Target, a DUF982 domain-containing protein from Chelativorans: MKEKRWSEKVSVQGEGDIIFDIVSVRQAAEFLILHWPEAHSGSWKHVHAQTACLDVLEGKRDAEDARRAFLEAAEEAGILSS

Starting antibody Fv, with VH and VL each numbered sequentially: VH: QVQLQESGPGLVKPSETLSLTCTVSGGSSERSSINYGWIRQPPGKGLEWIGSIHQSGNTNYNPSLKSRVTISVDTSKNQFSLKMNSMTAADTAVYYCARRQLGLHRDDGSFSLPEFAYWGQGTLVTVSS VL: QSALTQPPSVSGAPGQRVAISCTGSSANLGAGYTVHWYQQLPRTAPKLLIYGTSSRPSGVPDRFSGSQSGTSASLVITGLQPEDEADYFCQSEDDSLEAYVFGTGTKVTVL

Predicted starting complex, target first:
Amino acid sequence: MKEKRWSEKVSVQGEGDIIFDIVSVRQAAEFLILHWPEAHSGSWKHVHAQTACLDVLEGKRDAEDARRAFLEAAEEAGILSS
Amino acid sequence: QVQLQESGPGLVKPSETLSLTCTVSGGSSERSSINYGWIRQPPGKGLEWIGSIHQSGNTNYNPSLKSRVTISVDTSKNQFSLKMNSMTAADTAVYYCARRQLGLHRDDGSFSLPEFAYWGQGTLVTVSS
Amino acid sequence: QSALTQPPSVSGAPGQRVAISCTGSSANLGAGYTVHWYQQLPRTAPKLLIYGTSSRPSGVPDRFSGSQSGTSASLVITGLQPEDEADYFCQSEDDSLEAYVFGTGTKVTVL
């Protein structure tokens, strides 16, 4: 319930070149709230990813849907790390 | 407790620009992602989302209105604003401001309500010639 | 055209059950987006009633419930009470518009 792990990690760049390995919906929600780059905060994809994560944590949506939404937002923000 | 209040003129002439302000009081923005929205309702009809602005200043607009809408935020005054150009009689409506917040509570790590949970009382704007 | 369609009105006697449908498309409810419901009492602002399809905010009675399947959603009111007489709107997100979309609204009348 609290974590809602997904199938494959998503690595994203935070402040100061720090790489976050996101493995759960809760970690993704926290990153979307606390660590999102300002230039892309509030874009449609950022807001949608937040909603998708909360829906999963409420048991209303599959964790893989939130992973997809998170990936799309992170790609838009240019923070994906491979 | 978050409170929202719309202010602005109740009467606008055709072809002129509507300008409304929403003043936000109370609540905390710490550890939160916050969007402020404008939603309107023609008398006796349904709700239409006009657009939203994030606390960062980034905006999203309803595509049907985008060409004539500007939303801005002044975080130093806890205010956000709507400007809508080229008003017509079809734009006569009650205009609401609303707040959407996703926040992480310090005490138990729970999340706040994500949808438009906080609304102003609304202000009627009449477009009349 | 509204992206989400609701019946214009439903009615019931006190104590009865009423259901309000919200029909969308593959761009919104069919894309996996949850639905939210707002209650609007006469001359008041909308109030969030249901979020995430079936979750109730604190203070909303459990006689209000929501569900979703495919491109459709439903709000059910059991034990209908006079104070439930209001307009009800569904709301979701739409991929093709990249916008919040509201339903056409349903007036609930208590007989």
């Amino acid at each position: 319930m609290k974590e809602k792990r997904w199938s494959e990690k998503v690595s994203v760049q935070g402040e100061g070149d720090i790489i976050f390995d996101i493995v759960s919906v809760r970690q993704a929600a926290e990153f979307l709230i606390l660590h999102w780059p300002e230039a892309h905060s509030g874009s449609w994809k950022h807001v949608h990813a937040q909603t998708a994560c909360l829906d999963v944590l409420e048991g209303k949506r599959d964790a893989e849907d939130a992973r997809r939404a998170f990936l799309e937002a992170a790609e838009e923000a240019g923070i994906l790390s491979s | 407790q978050v409170q929202l209040q719309e202010s602005g003129p109740g009467l606008v002439k055709p072809s002129e620009t509507l300008s409304l302000t929403c003043t936000v009081s109370g609540g905390s923005s710490e550890r939160s992602s916050i969007n402020y929205g404008w939603i309107r309702q023609p008398p006796g009809k349904g709700l239409e989302w006009i657009g939203s602005i994030h606390q960062s200043g980034n905006t999203n607009y309803n595509p049907s209105l985008k060409s004539r809408v500007t939303i801005s935020v002044d975080t130093s005054k806890n205010q956000f604003s709507l400007k809508m150009n080229s008003m017509t009689a079809a734009d006569t409506a009650v205009y609401y401001c609303a707040r959407r917040q996703l926040g992480l509570h310090r005490d138990d790590g729970s999340f706040s309500l994500p949808e438009f949970a906080y609304w102003g009382q609304g202000t009627l704007v009449t477009v009349s010639s | 055209q509204s992206a989400l369609t609701q019946p214009p009105s439903v009615s019931g006697a006190p104590g009865q059950r009423v259901a309000i449908s919200c029909t969308g498309s593959s761009a919104n409810l069919g894309a996996g987006y949850t639905v939210h419901w707002y209650q609007q009492l006469p001359r008041t602002a909308p109030k969030l009633l249901i979020y995430g399809t079936s979750s109730r905010p604190s203070g909303v009675p459990d006689r209000f419930s929501g569900s979703q399947s495919g491109t459709s959603a439903s709000l059910v009111i059991t034990g209908l009470q006079p104070e439930d007489e209001a307009d009800y709107f569904c709301q979701s997100e739409d991929d093709s518009l990249e916008a919040y979309v509201f339903g056409t609204g349903t007036k609930v009348t208590v007989l």

All structures and binding effects described here come from computed predictions, not measurements.

## Design 1

Q: The backbone of VL Gly32, in CDR-L1, hydrogen-bonds to target Arg61. How does G32D change affinity for the target?

A: Predicted affinity stays about the same, so the starting design remains the baseline. The aspartate keeps the backbone bond and forms a salt bridge with target Arg68, but sits near the negatively charged target Asp65. Attraction and repulsion may cancel, and VL Tyr33 and VL Ser54 also lose contacts.

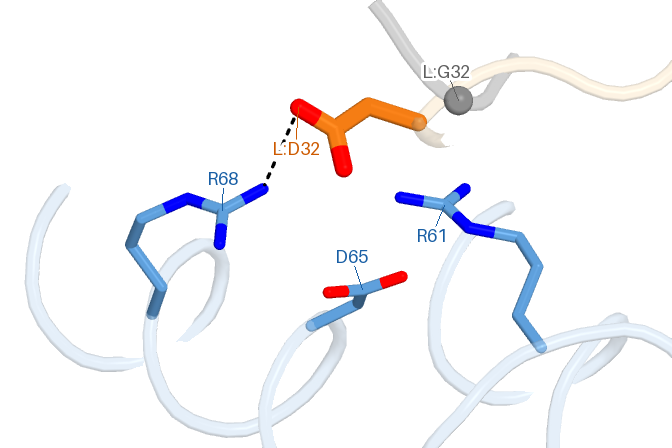
VL G32D, with the old residue in gray, the new in orange, and target Arg61, Asp65 and Arg68 in blue. In every panel, a dashed line is a polar contact in that particular model; the text follows the consensus of the predictions, so the two can differ.

## Design 2

Q: VH Phe111, in CDR-H3, rests against target Arg26, Ala29, Ile33, Leu54 and Leu57. Is the F111L variant a weaker or stronger partner for the target?

A: Neither, by prediction, and the baseline stands. Leucine reaches only target Leu54, while VH Leu104 picks up target Ile33. A smaller hydrophobic residue seems sufficient on this largely nonpolar patch, perhaps because the rest of the loop compensates.

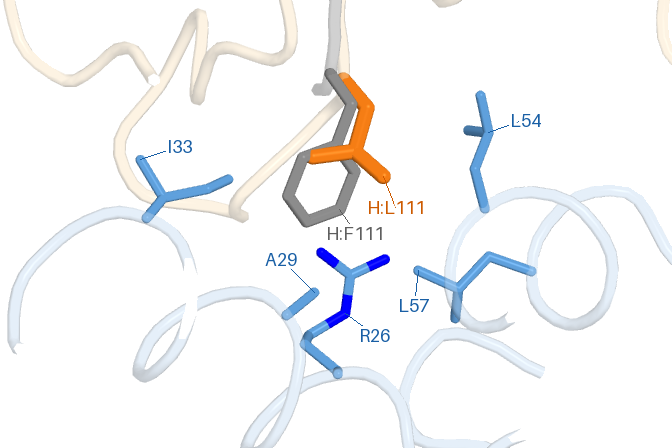
VH F111L beside target Arg26, Ala29, Ile33, Leu54 and Leu57.

## Design 3

Q: VH Phe111 covers that same patch. In CDR-L3, VL Glu93 and Glu98 lie against target Trp44, and the former hydrogen-bonds to target His48 and Thr51. Indicate whether VH F111T with VL E93Y and E98K raises, lowers, or preserves binding.

A: The combination sharply lowers predicted binding and is dropped. No reliable bound arrangement emerges. Lost hydrophobic surface, a bulky tyrosine or the charge reversal could each contribute, but their effects cannot be separated.

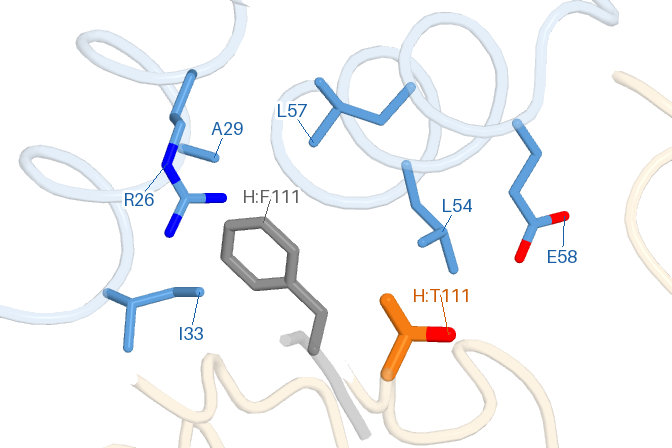
VH F111T with target Arg26, Ala29, Ile33, Leu54, Leu57 and Glu58.

## Design 4

Q: VH Glu115, in CDR-H3, only grazes target Thr51. What consequence does E115F have for binding?

A: Modelled binding becomes weaker, and the glutamate stays. Phenylalanine finds no lasting contact, although CDR-L1 gains interactions with target Lys60 and Arg61. These contacts do not explain the decline; possibly the large ring disturbs the base of the loop.

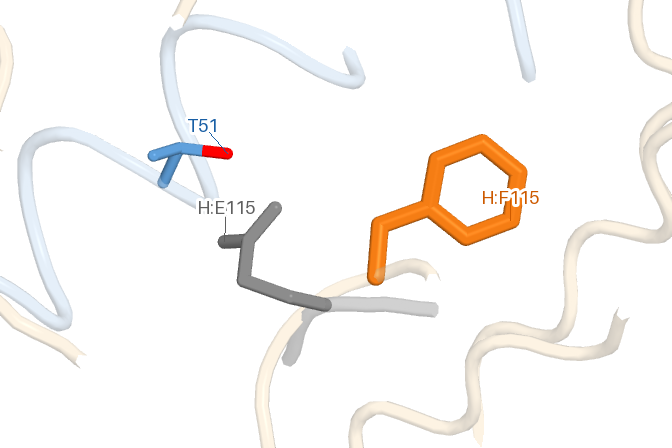
VH E115F near target Thr51.

## Design 5

Q: VL Glu93 touches target Trp44 and hydrogen-bonds to target His48 and Thr51. How does E93Q change affinity for the target?

A: It is predicted to lower affinity, so the baseline holds. Glutamine still meets target Trp44 but loses the hydrogen bonds, while VH Arg100 gains a bond to target Gln50. A polar amide left without partners in the interface is a plausible cost.

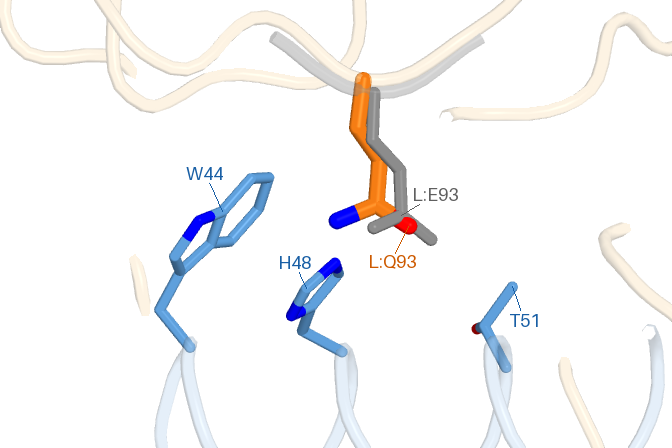
VL E93Q with target Trp44, His48 and Thr51.

## Design 6

Q: E93M replaces the same VL glutamate, the partner of target Trp44, His48 and Thr51, with a nonpolar residue. Is this variant a weaker or stronger binder?

A: Apparently neither, as modelled, and it is not kept. Methionine gives up the hydrogen bonds but nestles against target Trp44, Val47, His48 and Thr51. Hydrophobic packing seems able to substitute for polar bonding here, a trade that glutamine does not offer.

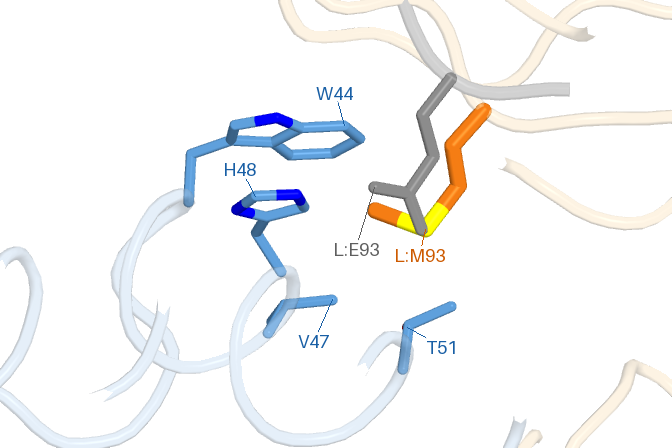
VL E93M with target Trp44, Val47, His48 and Thr51.

## Design 7

Q: VH Ser32 in CDR-H1 brushes target Ile33, while VH Gly103 and Ser112 in CDR-H3 have no consistent target contact. Indicate whether combining S32Y, G103E and S112G raises, lowers, or preserves binding.

A: It roughly preserves predicted binding, leaving the baseline in place. The new residues add no contacts. Elsewhere, VH Arg31, Gly109 and Phe111 lose contacts with target Leu34, Arg26 and Ala29, respectively, suggesting that this part of the interface tolerates some loosening.

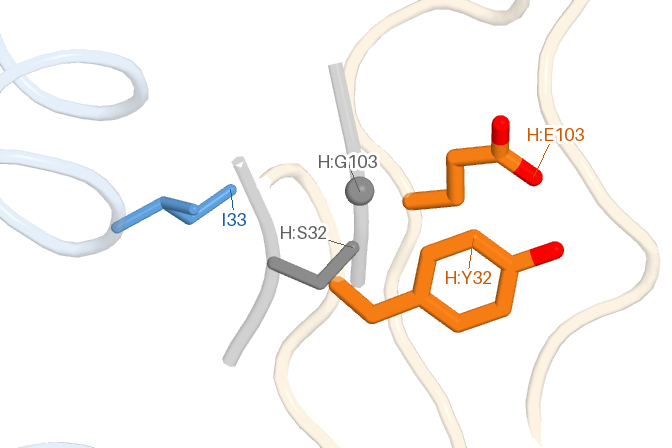
VH S32Y and G103E with target Ile33.

## Design 8

Q: VH Leu102, in CDR-H3, sits against target Ile33 and Gln50. What consequence does L102G have for binding?

A: Computed binding becomes far weaker, and the mutation is discarded. The complex can no longer be modelled with confidence. Removing the side chain probably leaves a cavity against the target's helices and may also slacken the loop.

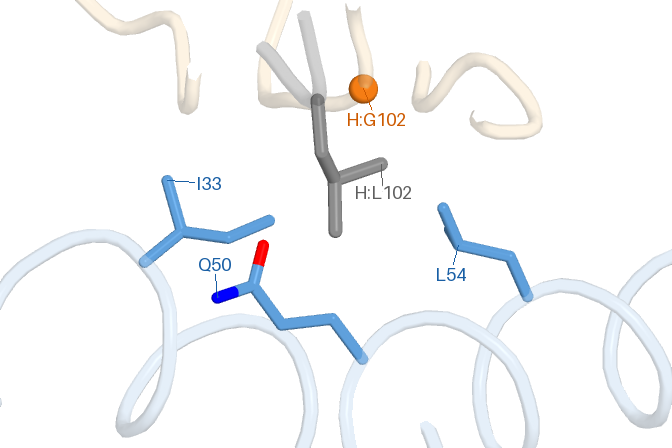
VH L102G with target Ile33, Gln50 and Leu54.

## Design 9

Q: VH Arg31, in CDR-H1, leans on target Leu34. How does R31I change affinity for the target?

A: Expected affinity falls, so the arginine stays. Isoleucine still meets target Leu34, and the contacts offer no explanation. A hydrophobic partner alone is evidently no guarantee that a hydrophobic replacement helps.

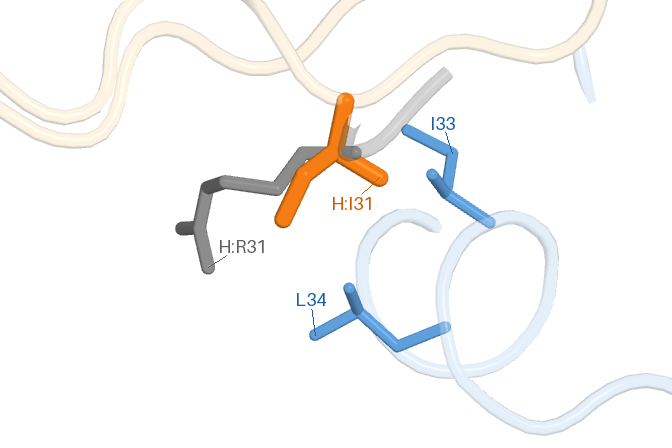
VH R31I beside target Ile33 and Leu34.

## Design 10

Q: VH Pro114, in CDR-H3, presses against target Leu54. Is the P114G variant a weaker or stronger partner for the target?

A: Stronger, the prediction suggests, and it becomes the baseline. Glycine only skims target Leu54, so its own contact cannot account for the gain. Releasing proline's backbone constraint may let the loop settle more favorably.

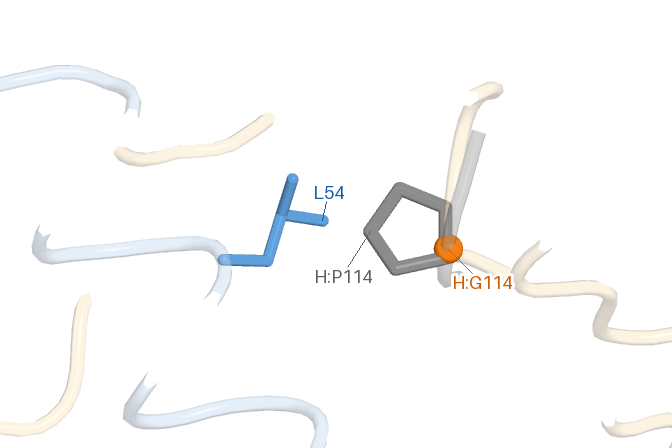
VH P114G beside target Leu54.

## Design 11

Q: With VH P114G in place, VH Glu115 still makes only glancing contact with target Thr51. Indicate whether E115Q raises, lowers, or preserves binding.

A: It approximately preserves modelled binding and is not carried forward. Glutamine keeps the faint contact, while VH Leu102 and Leu104 slip off target Leu54 and Leu34, respectively. The negative charge seems dispensable, which points to bulk or hydrophobicity as the earlier problem with phenylalanine.

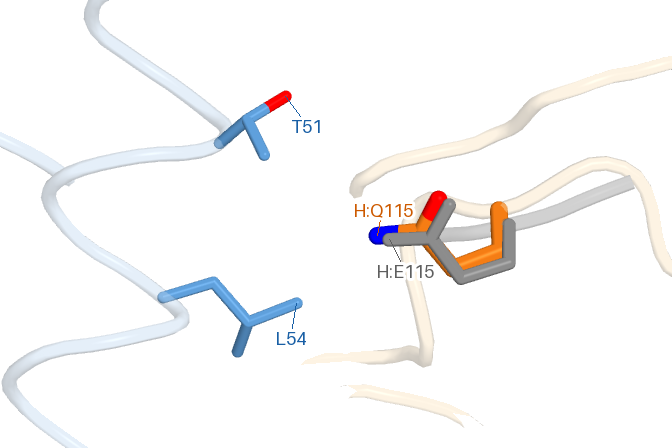
VH E115Q with target Thr51 and Leu54.

## Design 12

Q: In the baseline, VH Leu102 contacts target Ile33, Gln50 and Leu54, and VH Phe111 contacts target Ala29, Ile33 and Leu57. VL Glu93 touches target Trp44 and bonds to target His48 and Thr51. What consequence do VH L102F, VH F111L and VL E93L together have for binding?

A: Predicted binding becomes stronger, and all three enter the baseline. VH Phe102 meets target Ala29, Ile33 and Gln50; VH Leu111 meets target Ala29 and Leu57; and VL Leu93 meets target Trp44, Val47 and His48. In CDR-H2, VH Ser56 switches from target Ser41 to Glu38.

The larger residue at VH 102 may complement the smaller one at VH 111, while VL Leu93 packs much as methionine does. No single mutation can take the credit.

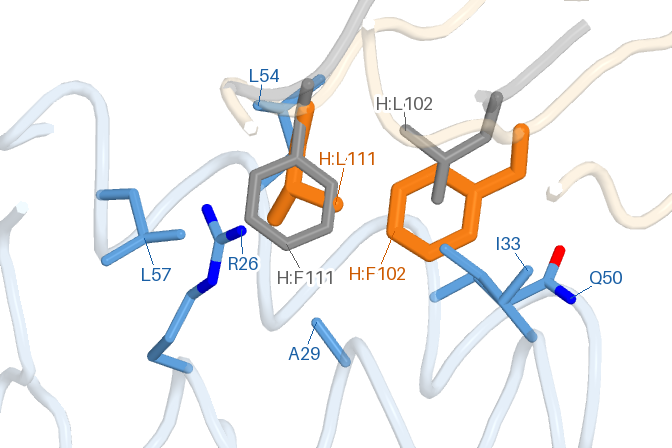
VH F111L and L102F with target Arg26, Ala29, Ile33, Gln50, Leu54 and Leu57.

## Design 13

Q: VH Gly114 now has no persistent target contact. How does G114K change affinity?

A: It is predicted to raise affinity and joins the baseline. Lysine has no persistent contact either, so the reason is unclear. Since glycine improves on proline and lysine on glycine, flexibility alone is an unlikely explanation; loop shape or longer-range electrostatics may matter.

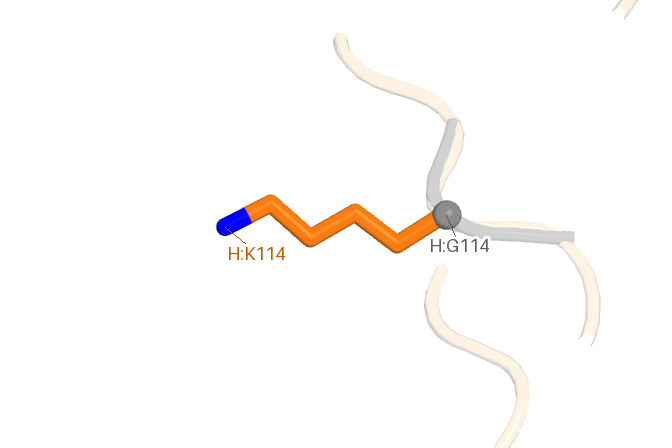
VH G114K, with no target residue close enough to show.

## Design 14

Q: VH Ser33 in CDR-H1 hydrogen-bonds to target Gln50. VH Asn60 in CDR-H2 bonds to the backbone of target Ser41 and Gly42, and VH Phe102 lies against target Ala29, Ile33 and Gln50. Is the variant with S33M, N60K and F102Y a weaker or stronger partner?

A: Much weaker, by prediction, so the baseline is retained. There is no dependable bound structure to inspect. Longer side chains may disrupt close hydrogen bonds, or tyrosine's hydroxyl may suit the nonpolar patch poorly, but no cause is isolated.

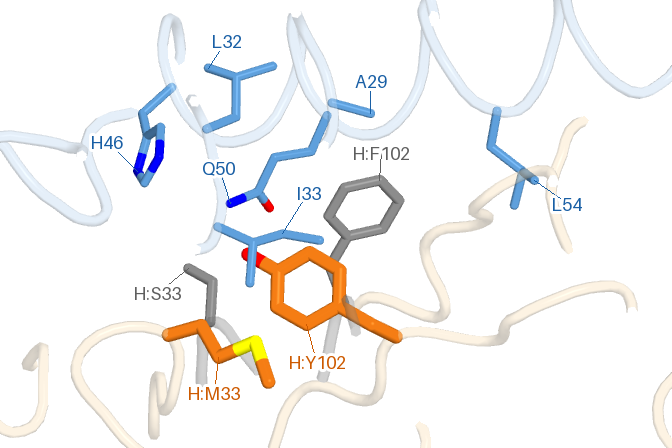
VH F102Y and S33M, laid onto the earlier design's pose, with target Ala29, Leu32, Ile33, His46, Gln50 and Leu54.

## Design 15

Q: VH Leu104, in CDR-H3, touches target Glu30 and Ile33. Indicate whether L104F raises, lowers, or preserves binding.

A: It essentially preserves computed binding, and the leucine stays. The ring additionally reaches target Arg26 and Leu34, and VH Leu113 picks up target Thr51. Broader contact brings no clear benefit, perhaps because the added packing is shallow.

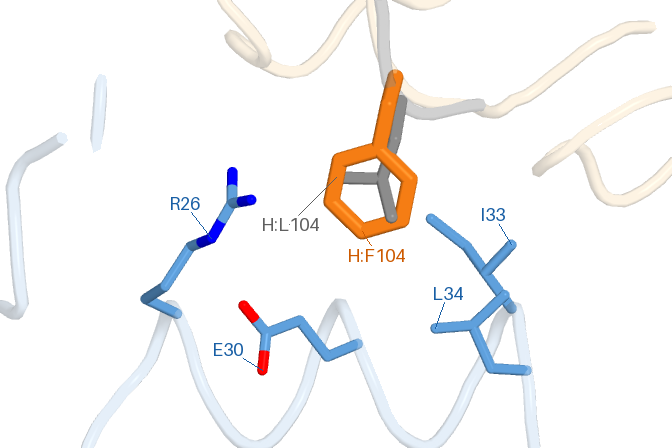
VH L104F with target Arg26, Glu30, Ile33 and Leu34.

## Design 16

Q: VH Ser110, in CDR-H3, lightly brushes target Met1 and Arg26. What consequence does S110G have for binding?

A: Little or none is predicted, and the baseline is unchanged. Glycine makes the same marginal contacts, suggesting that the serine hydroxyl contributes little.

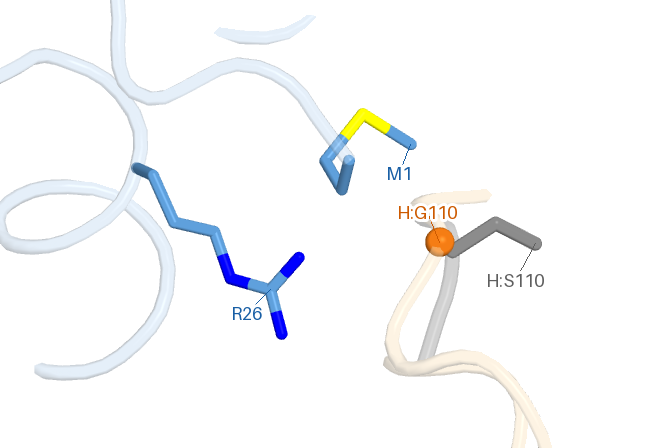
VH S110G near target Met1 and Arg26.

## What the predictions favor

Design 13 is the best overall, with predicted binding far better than the start. It carries VH L102F, F111L and P114K (by way of glycine), plus VL E93L.

Final sequence: VH: QVQLQESGPGLVKPSETLSLTCTVSGGSSERSSINYGWIRQPPGKGLEWIGSIHQSGNTNYNPSLKSRVTISVDTSKNQFSLKMNSMTAADTAVYYCARRQFGLHRDDGSLSLKEFAYWGQGTLVTVSS VL: QSALTQPPSVSGAPGQRVAISCTGSSANLGAGYTVHWYQQLPRTAPKLLIYGTSSRPSGVPDRFSGSQSGTSASLVITGLQPEDEADYFCQSLDDSLEAYVFGTGTKVTVL

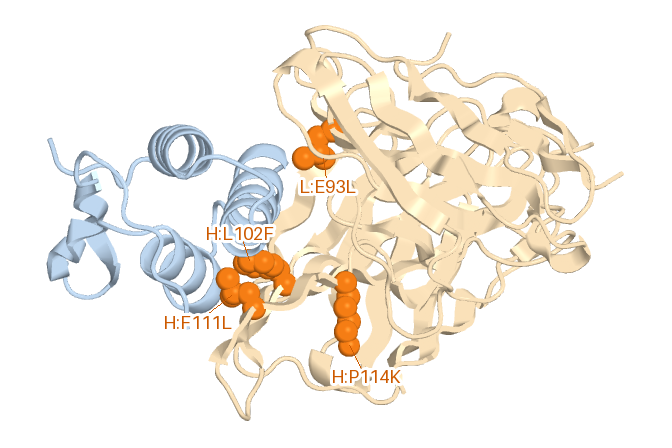
The final complex, with the target in pale blue, the binder in pale orange, and side chains that differ from the start as orange spheres.

The predictions favor hydrophobic side chains on two helical patches. VH Phe102 and Leu111 cover target Ala29, Ile33 and Leu57, with VH Leu104 alongside, while VL Leu93 meets target Trp44 and His48. The mutations at these patches show a benefit only as a set, and a hydrogen-bonded glutamate at VL 93 serves about as well as methionine.

Polar contacts surround this packing. VH Ser33 and Arg100 bond to target Gln50, and the short VH Ser56, Asn58 and Asn60 side chains bond to the target backbone from Glu38 to Gly42. VL Thr34 bonds to target Asp55 and Arg61, VL Ser55 bonds to target Glu58 and Lys60, and VL Asp95 pairs with target Lys45. Most of these positions are never varied, so their importance is inferred from the model.

Within CDR-H3, the predictions also prefer lysine at VH 114 and a polar residue at VH 115, despite little direct contact. They disfavor glycine at VH 102, proline at VH 114, phenylalanine at VH 115, isoleucine at VH 31 and glutamine at VL 93, along with the combined mutations of designs 3 and 14.